A proline in a surface loop marks this site on a bacterial NADAR family protein. Its ring offers a small nonpolar surface, with aromatic and charged side chains nearby.

The target sequence is: MNEITRFRDEYFFLSNMYPVPIEFEGVKYLCSESAYQASKCIDPKDREQFVSLDGYEAKKLSREIPWRSDWFDINLDVMCACLKDKFTRHPQLAEQLLATGDAKLIEGNTWDDQFWGVCDGVGENHLGKLLMQVRSELKEEKKNTSSNQQEI

The starting design, a 63-residue minibinder, is: QTAAEREQKQIIITMLQQISRETGRKFDFDELRKWNLQELINYLNRIRREGEEAGLIDPSAGQ

Predicted starting complex, target first:
């Protein structure tokens, strides 16, 4: 009731695998996962290899390349930026995210991802935390937008 | 109908093509291109869930 624990069905739009254009640092991707995985590249020119990949192929390719040495210092910031683009670039997704109200967002999984999600009740749930952060920022923008509705 | 919806539908078709190549599952793309956006989103979500449950698609994301 007060929690969303699976990013599937009506909540598929919360998944990084959701098929929607993401633009990050001047390059356009097929989903937020692909943008995230491409950011691991040492040379930004190599990110172009990811633009036609879904998130599963993007993850597979990223495992075959060397990663920038600072990756684990910036990975949360990169994911946050990708999610902000997703939910600001696509107004219908922003509306869907706002429609989750104050529900706790938890990326529940069965593949033991305890960093981004929660598996068997254990995990940091960083994806859910970032989604709730973006939701909170959208709520703040909506308050400001009420004073600007006449401009449209 | 909109350009944004058309772009999102094309992304879904691209993703299903990639799933077909990786898993061997066959799709009728001529028929799927006739579907509306919500139908395609729902279909992709179901296909991925089935592939994950069968061990054909790695569900881990954001790693």
């Amino acid at each position: 009731m007060n929690e969303i624990t699976r990013f599937r069905d009506e909540y598929f739009f919360l998944s990084n695998m959701y098929p929607v254009p993401i633009e990050f640092e001047g390059v356009k991707y097929l989903c937020s996962e692909s943008a995230y995985q491409a950011s691991k590249c040492i040379d930004p020119k190599d990110r172009e290899q990811f633009v036609s990949l879904d998130g599963y192929e993007a993850k597979k390719l990223s495992r075959e390349i060397p990663w920038r040495s600072d990756w684990f210092d910036i990975n949360l910031d990169v994911m946050c930026a990708c999610l902000k683009d997703k939910f600001t670039r696509h107004p219908q997704l922003a509306e869907q995210l706002l429609a989750t109200g104050d529900a706790k967002l938890i990326e529940g999984n069965t593949w033991d991802d305890q960093f981004w999600g929660v598996c068997d009740g254990v995990g940091e749930n960083h994806l859910g935390k970032l989604l709730m952060q973006v939701r909170s920022e959208l709520k703040e923008e909506k308050k400001n937008t009420s004073s600007n509705q006449q401009e449209i | 109908q909109t350009a944004a919806e058309r772009e999102q539908k094309q992304i879904i078709i691209t993703m299903l093509q990639q799933i077909s190549r990786e898993t061997g599952r066959k799709f009728d793309f001529d028929e799927l291109r006739k579907w509306n956006l919500q139908e395609l989103i729902n279909y992709l979500n179901r296909i991925r869930r089935e592939g994950e449950e069968a061990g054909l698609i790695d569900p881990s994301a954001g790693q």

The binder's first helix lies across that proline, target P19, while its third helix meets target F12 and its tail reaches target W111. Every structure and effect on binding described here is computed from a model of the interface, not measured. Each design is compared with the current lead, the best so far, which is initially the starting design.

## Design 1: positions 12 and 41

The first swaps are I to W at position 12 and I to M at position 41, and predicted binding worsens sharply. In the lead, binder I12 rests on target P19, and binder I41 on target F12 and Y18. The variant cannot be placed reliably on the target. Either swap could spoil a close fit, and both are dropped.

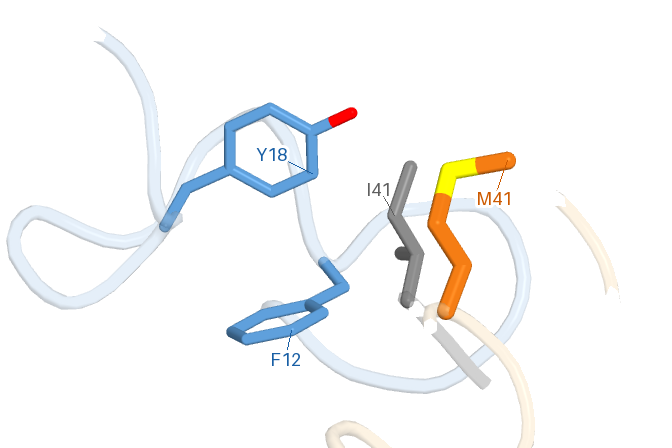
I to M at position 41, overlaid on the earlier pose near target F12 and Y18, with the old side chain gray, the new one orange and target residues blue. Each close-up shows one of several predicted models, with close polar atoms joined by dashes; a bond that most other predictions lack is treated as absent in the text.

## Design 2: position 59

Engineered into the current lead, P to K at position 59 preserves predicted binding. Lysine lies against target W111 as proline does, suggesting that either side chain's hydrocarbon portion can serve in this binder loop. With no clear gain, proline stays.

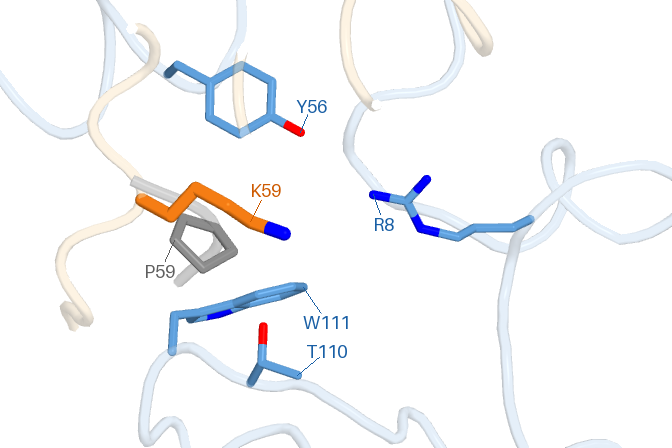
P to K at position 59, with target Y56 and W111.

## Design 3: position 7

Swapping E to V at position 7 pushes predicted binding far downward. Binder E7, in the first helix, touches target P21 and forms a salt bridge with target K28. Valine cannot pair with that charge, but the variant has no dependable pose, so the cause remains uncertain. Glutamate stays.

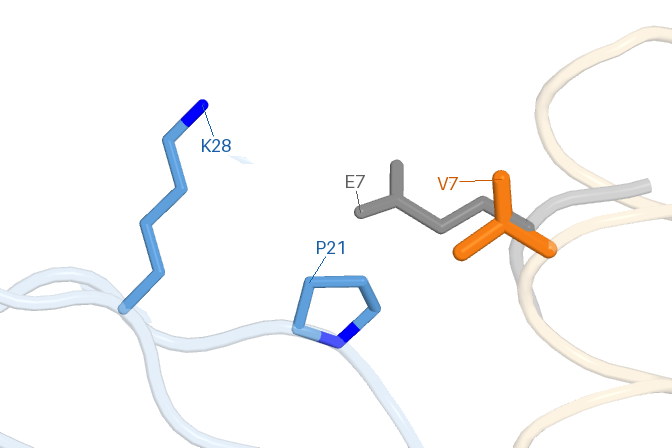
E to V at position 7, with target P21 and K28.

## Design 4: position 22

The next swap is E to Q at position 22, and predicted binding holds. Binder E22, farther along the first helix, sits near the like charge of target E57, whereas neutral glutamine hydrogen-bonds to it. The repulsion apparently costs little, and the lead is unchanged.

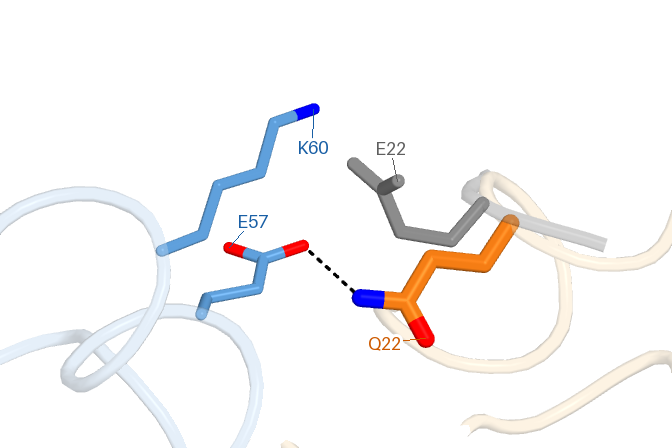
E to Q at position 22, with target E57 and K60.

## Design 5: position 8

Built into the current lead, Q to M at position 8 greatly loosens predicted binding. Binder Q8 hydrogen-bonds to target Y18 and the backbone of P19, while touching P19 and V20. Methionine is similar in size but lacks the amide, which may be why no convincing pose emerges. The swap is dropped.

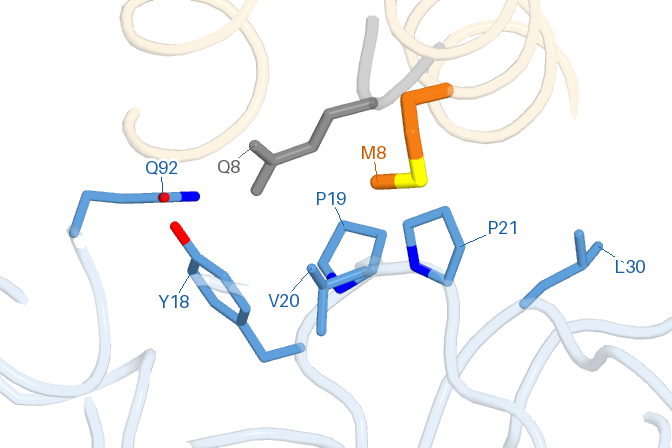
Q to M at position 8, with target Y18, P19 and V20.

## Design 6: position 15

Swapping M to Y at position 15 moves predicted binding downward. Binder M15 nestles among target P19, L30, C31 and D54. Tyrosine gains a hydrogen bond to the backbone of target M17 but leaves L30 and C31. A flexible chain seems to suit this patch better than a rigid ring, so methionine remains.

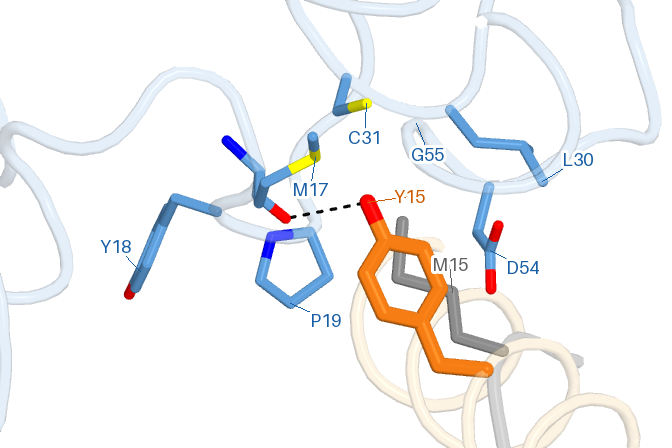
M to Y at position 15, with target M17, P19, L30, C31 and D54.

## Design 7: position 7

Here the swap is E to F at position 7, and predicted binding worsens greatly. A bulky ring replaces the glutamate that meets target P21 and K28. With no reliable pose, the effects of size and charge cannot be separated. The lead stands.

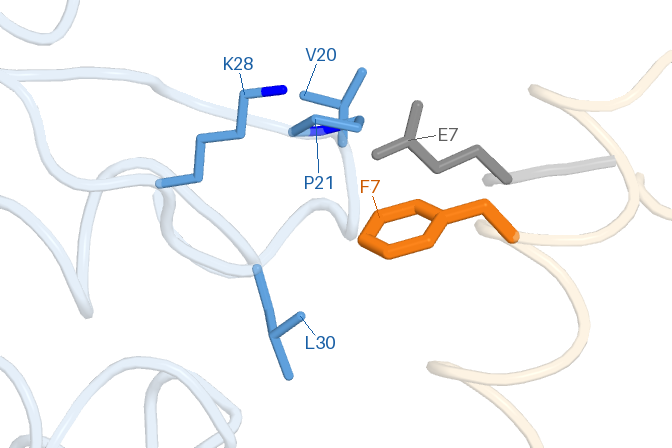
E to F at position 7, with target P21 and K28.

## Design 8: positions 18 and 45

Introduced together, Q to R at position 18 and N to V at position 45 tighten predicted binding. Binder R18 trades glutamine's hydrogen bonds to the backbone of target S52 and D54 for a salt bridge with D54. In the third helix, valine touches target F12, as asparagine did. Neither swap can be credited alone, and both enter the new lead.

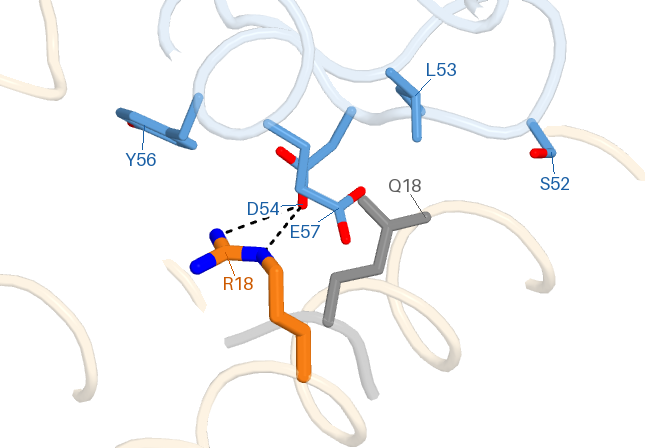
Q to R at position 18, with target S52, D54 and E57.

## Design 9: position 8

Tried in this new background, Q to M at position 8 sends predicted binding steeply downward. Again the model finds no trustworthy placement. The repeat supports the inference that glutamine's hydrogen bonding to the target's P19 loop helps locate the first helix, and glutamine is kept.

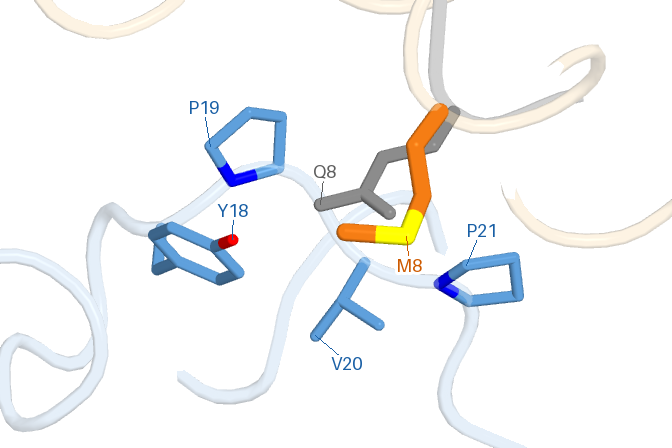
Q to M at position 8, with target Y18 through P21.

## Design 10: position 45

This design carries V to D at position 45, and predicted binding improves. Aspartate keeps the contact with target F12, adding a salt bridge with target R8 and a hydrogen bond to the backbone of target D9. These plausibly outweigh the nearby negative charge of D9, although the pose also shifts and binder R18 loses its bridge to target D54. This becomes the current lead.

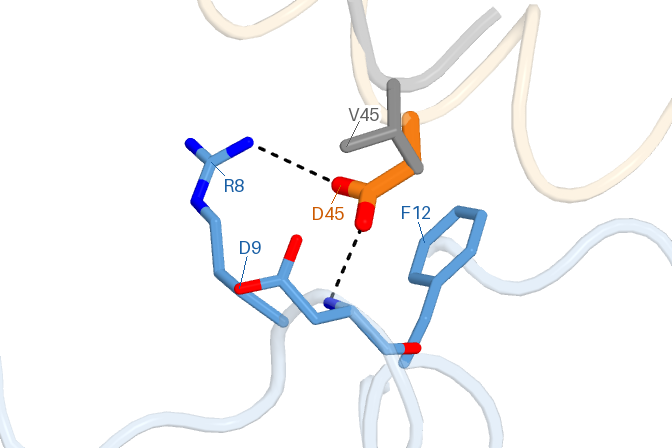
V to D at position 45, with target R8, D9 and F12.

## Design 11: position 7

Engineered into the current lead, E to R at position 7 severely loosens predicted binding. A positive side chain replaces the acidic partner of target K28. Repulsion is conceivable, but there is no credible pose in which to check it. The swap is discarded.

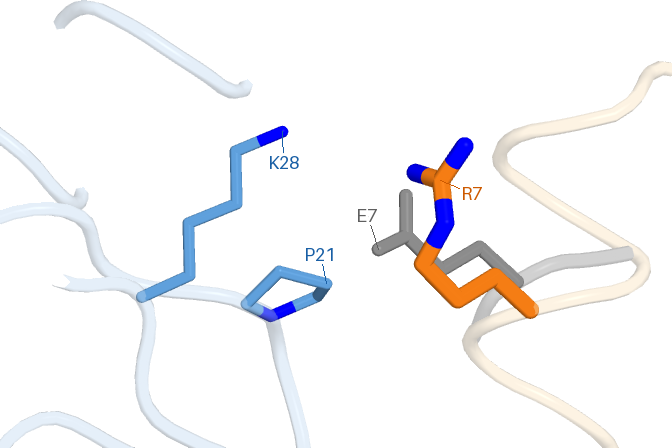
E to R at position 7, with target P21 and K28.

## Design 12: position 7

Swapping E to I at position 7 leaves predicted binding about level. Isoleucine only grazes target P21 and makes no salt bridge with target K28, so that bridge appears dispensable, at least in this lead. The contacts do not explain why isoleucine is tolerated when valine, in an earlier background, is not. Glutamate stays.

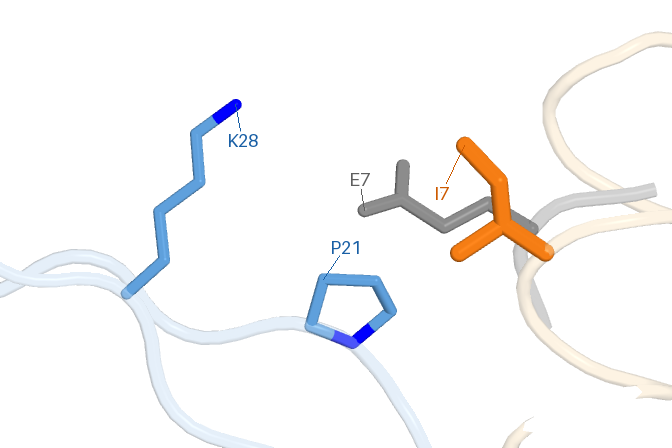
E to I at position 7, with target P21 and K28.

## Design 13: position 49

The swap here is R to W at position 49, and predicted binding holds. Binder R49, in the third helix, lies near the like charges of target R6 and R8. Tryptophan removes that repulsion and touches target R8 and W111, but several salt bridges elsewhere disappear. The changes may cancel, and arginine is retained.

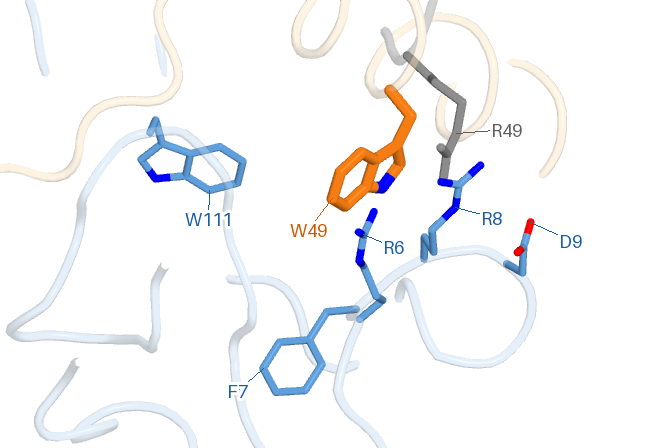
R to W at position 49, with target R6, R8 and W111.

## Design 14: position 12

Placed in the current lead, I to M at position 12 loosens predicted binding drastically. The contact between binder I12 and target P19 gives way to an undetermined pose. Like tryptophan, methionine is nonpolar but longer, suggesting that shape matters against the proline ring. Isoleucine remains.

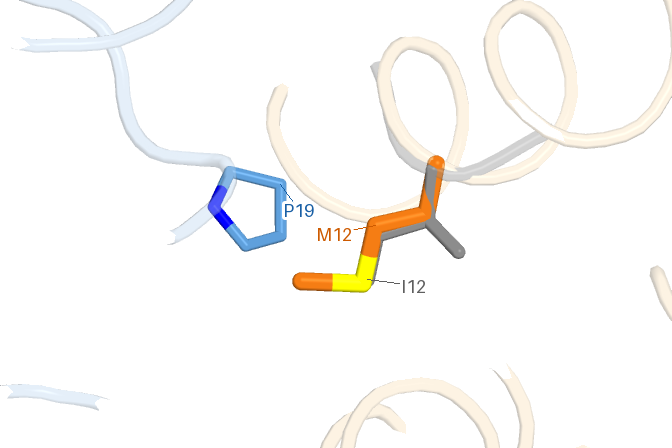
I to M at position 12, overlaid on the earlier pose beside target P19.

## Design 15: position 48

Swapping R to S at position 48 pushes predicted binding upward. In the third helix, binder R48 hydrogen-bonds to the backbone of target M17, bridges to target D54 and leans on target Y56. Serine merely brushes target R8 and Y56, so its own contacts do not explain the gain. Removing arginine may free room for its neighbors, since binder M15 now reaches target Y56 and binder R18 regains target D54. Serine joins the lead.

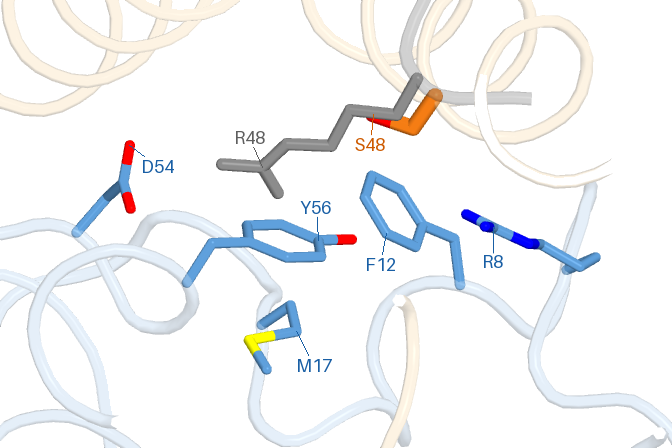
R to S at position 48, with target R8, M17, D54 and Y56.

## Design 16: positions 11 and 45

This design combines I to E at position 11 with D to S at position 45, and predicted binding worsens sharply. Binder I11 covers target P19, P21 and L30, whereas glutamate keeps only L30. Serine retains the contacts with target D9 and F12 but loses the salt bridge to target R8. A charge on a nonpolar patch or the missing bridge could each be responsible, and neither swap is kept.

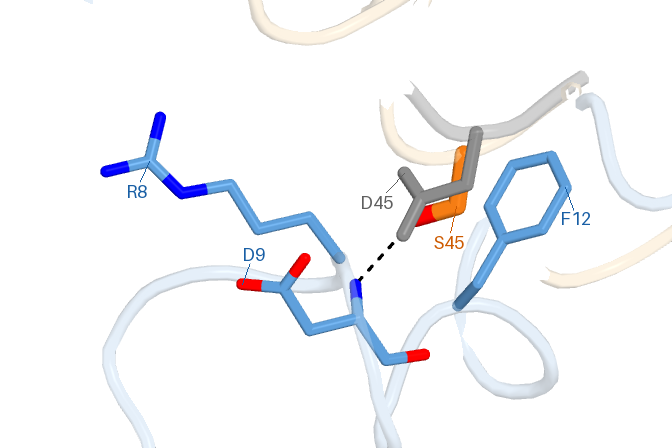
D to S at position 45, with target R8, D9 and F12.

## Design 17: position 18

Engineered into the current lead, R to Q at position 18 tightens predicted binding. Giving up arginine's salt bridge with target D54, glutamine restores the hydrogen bonds to the backbone of target S52 and D54 and touches L53. Binder M15 also returns to target L30 and C31. The shorter amide seems to seat the helix better in this background, and it is carried forward.

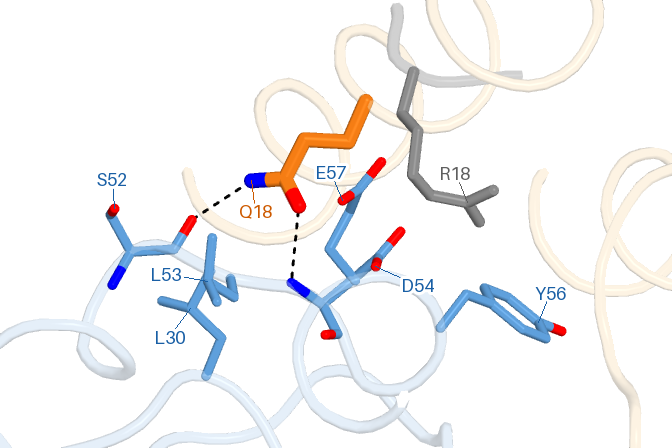
R to Q at position 18, with target S52, L53, D54 and E57.

## What the target wants

Design 17 is the best overall, with a confidently modelled interface and far better predicted binding than the start. Its net changes are N to D at position 45 and R to S at position 48.

Its sequence is: QTAAEREQKQIIITMLQQISRETGRKFDFDELRKWNLQELINYLDRISREGEEAGLIDPSAGQ

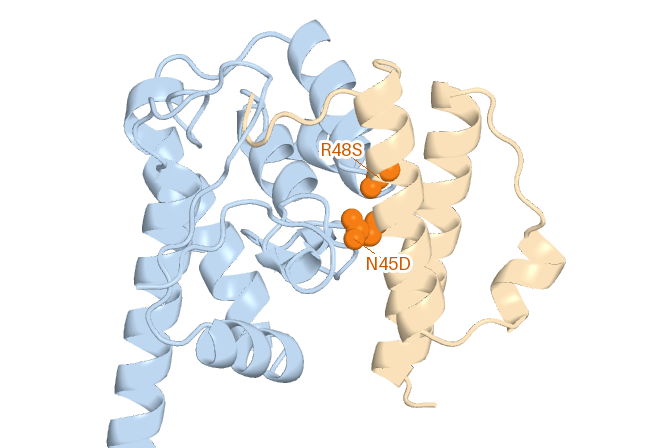
The final complex, with the target pale blue, the binder pale orange and side chains that differ from the start as orange spheres.

In the binder's first helix, the predictions favor nonpolar side chains around target P19 and L30: I11, compact I12 and flexible M15. Flanking them, binder Q8 and Q18 supply amides that hydrogen-bond to the target's backbone.

In the third helix, binder I41 and L44 cover target F12, though neither is tested alone. The predictions favor an acid at position 45, facing target R8, and a small polar residue at 48, which in the final model also hydrogen-bonds to R8. Binder positions 22, 49 and 59 each tolerate the one alternative tried.

The predictions argue against methionine at binder positions 8 and 12, tyrosine at 15, and pairing glutamate at 11 with serine at 45. Position 7 accepts glutamate or isoleucine, but valine, phenylalanine and arginine are best avoided there.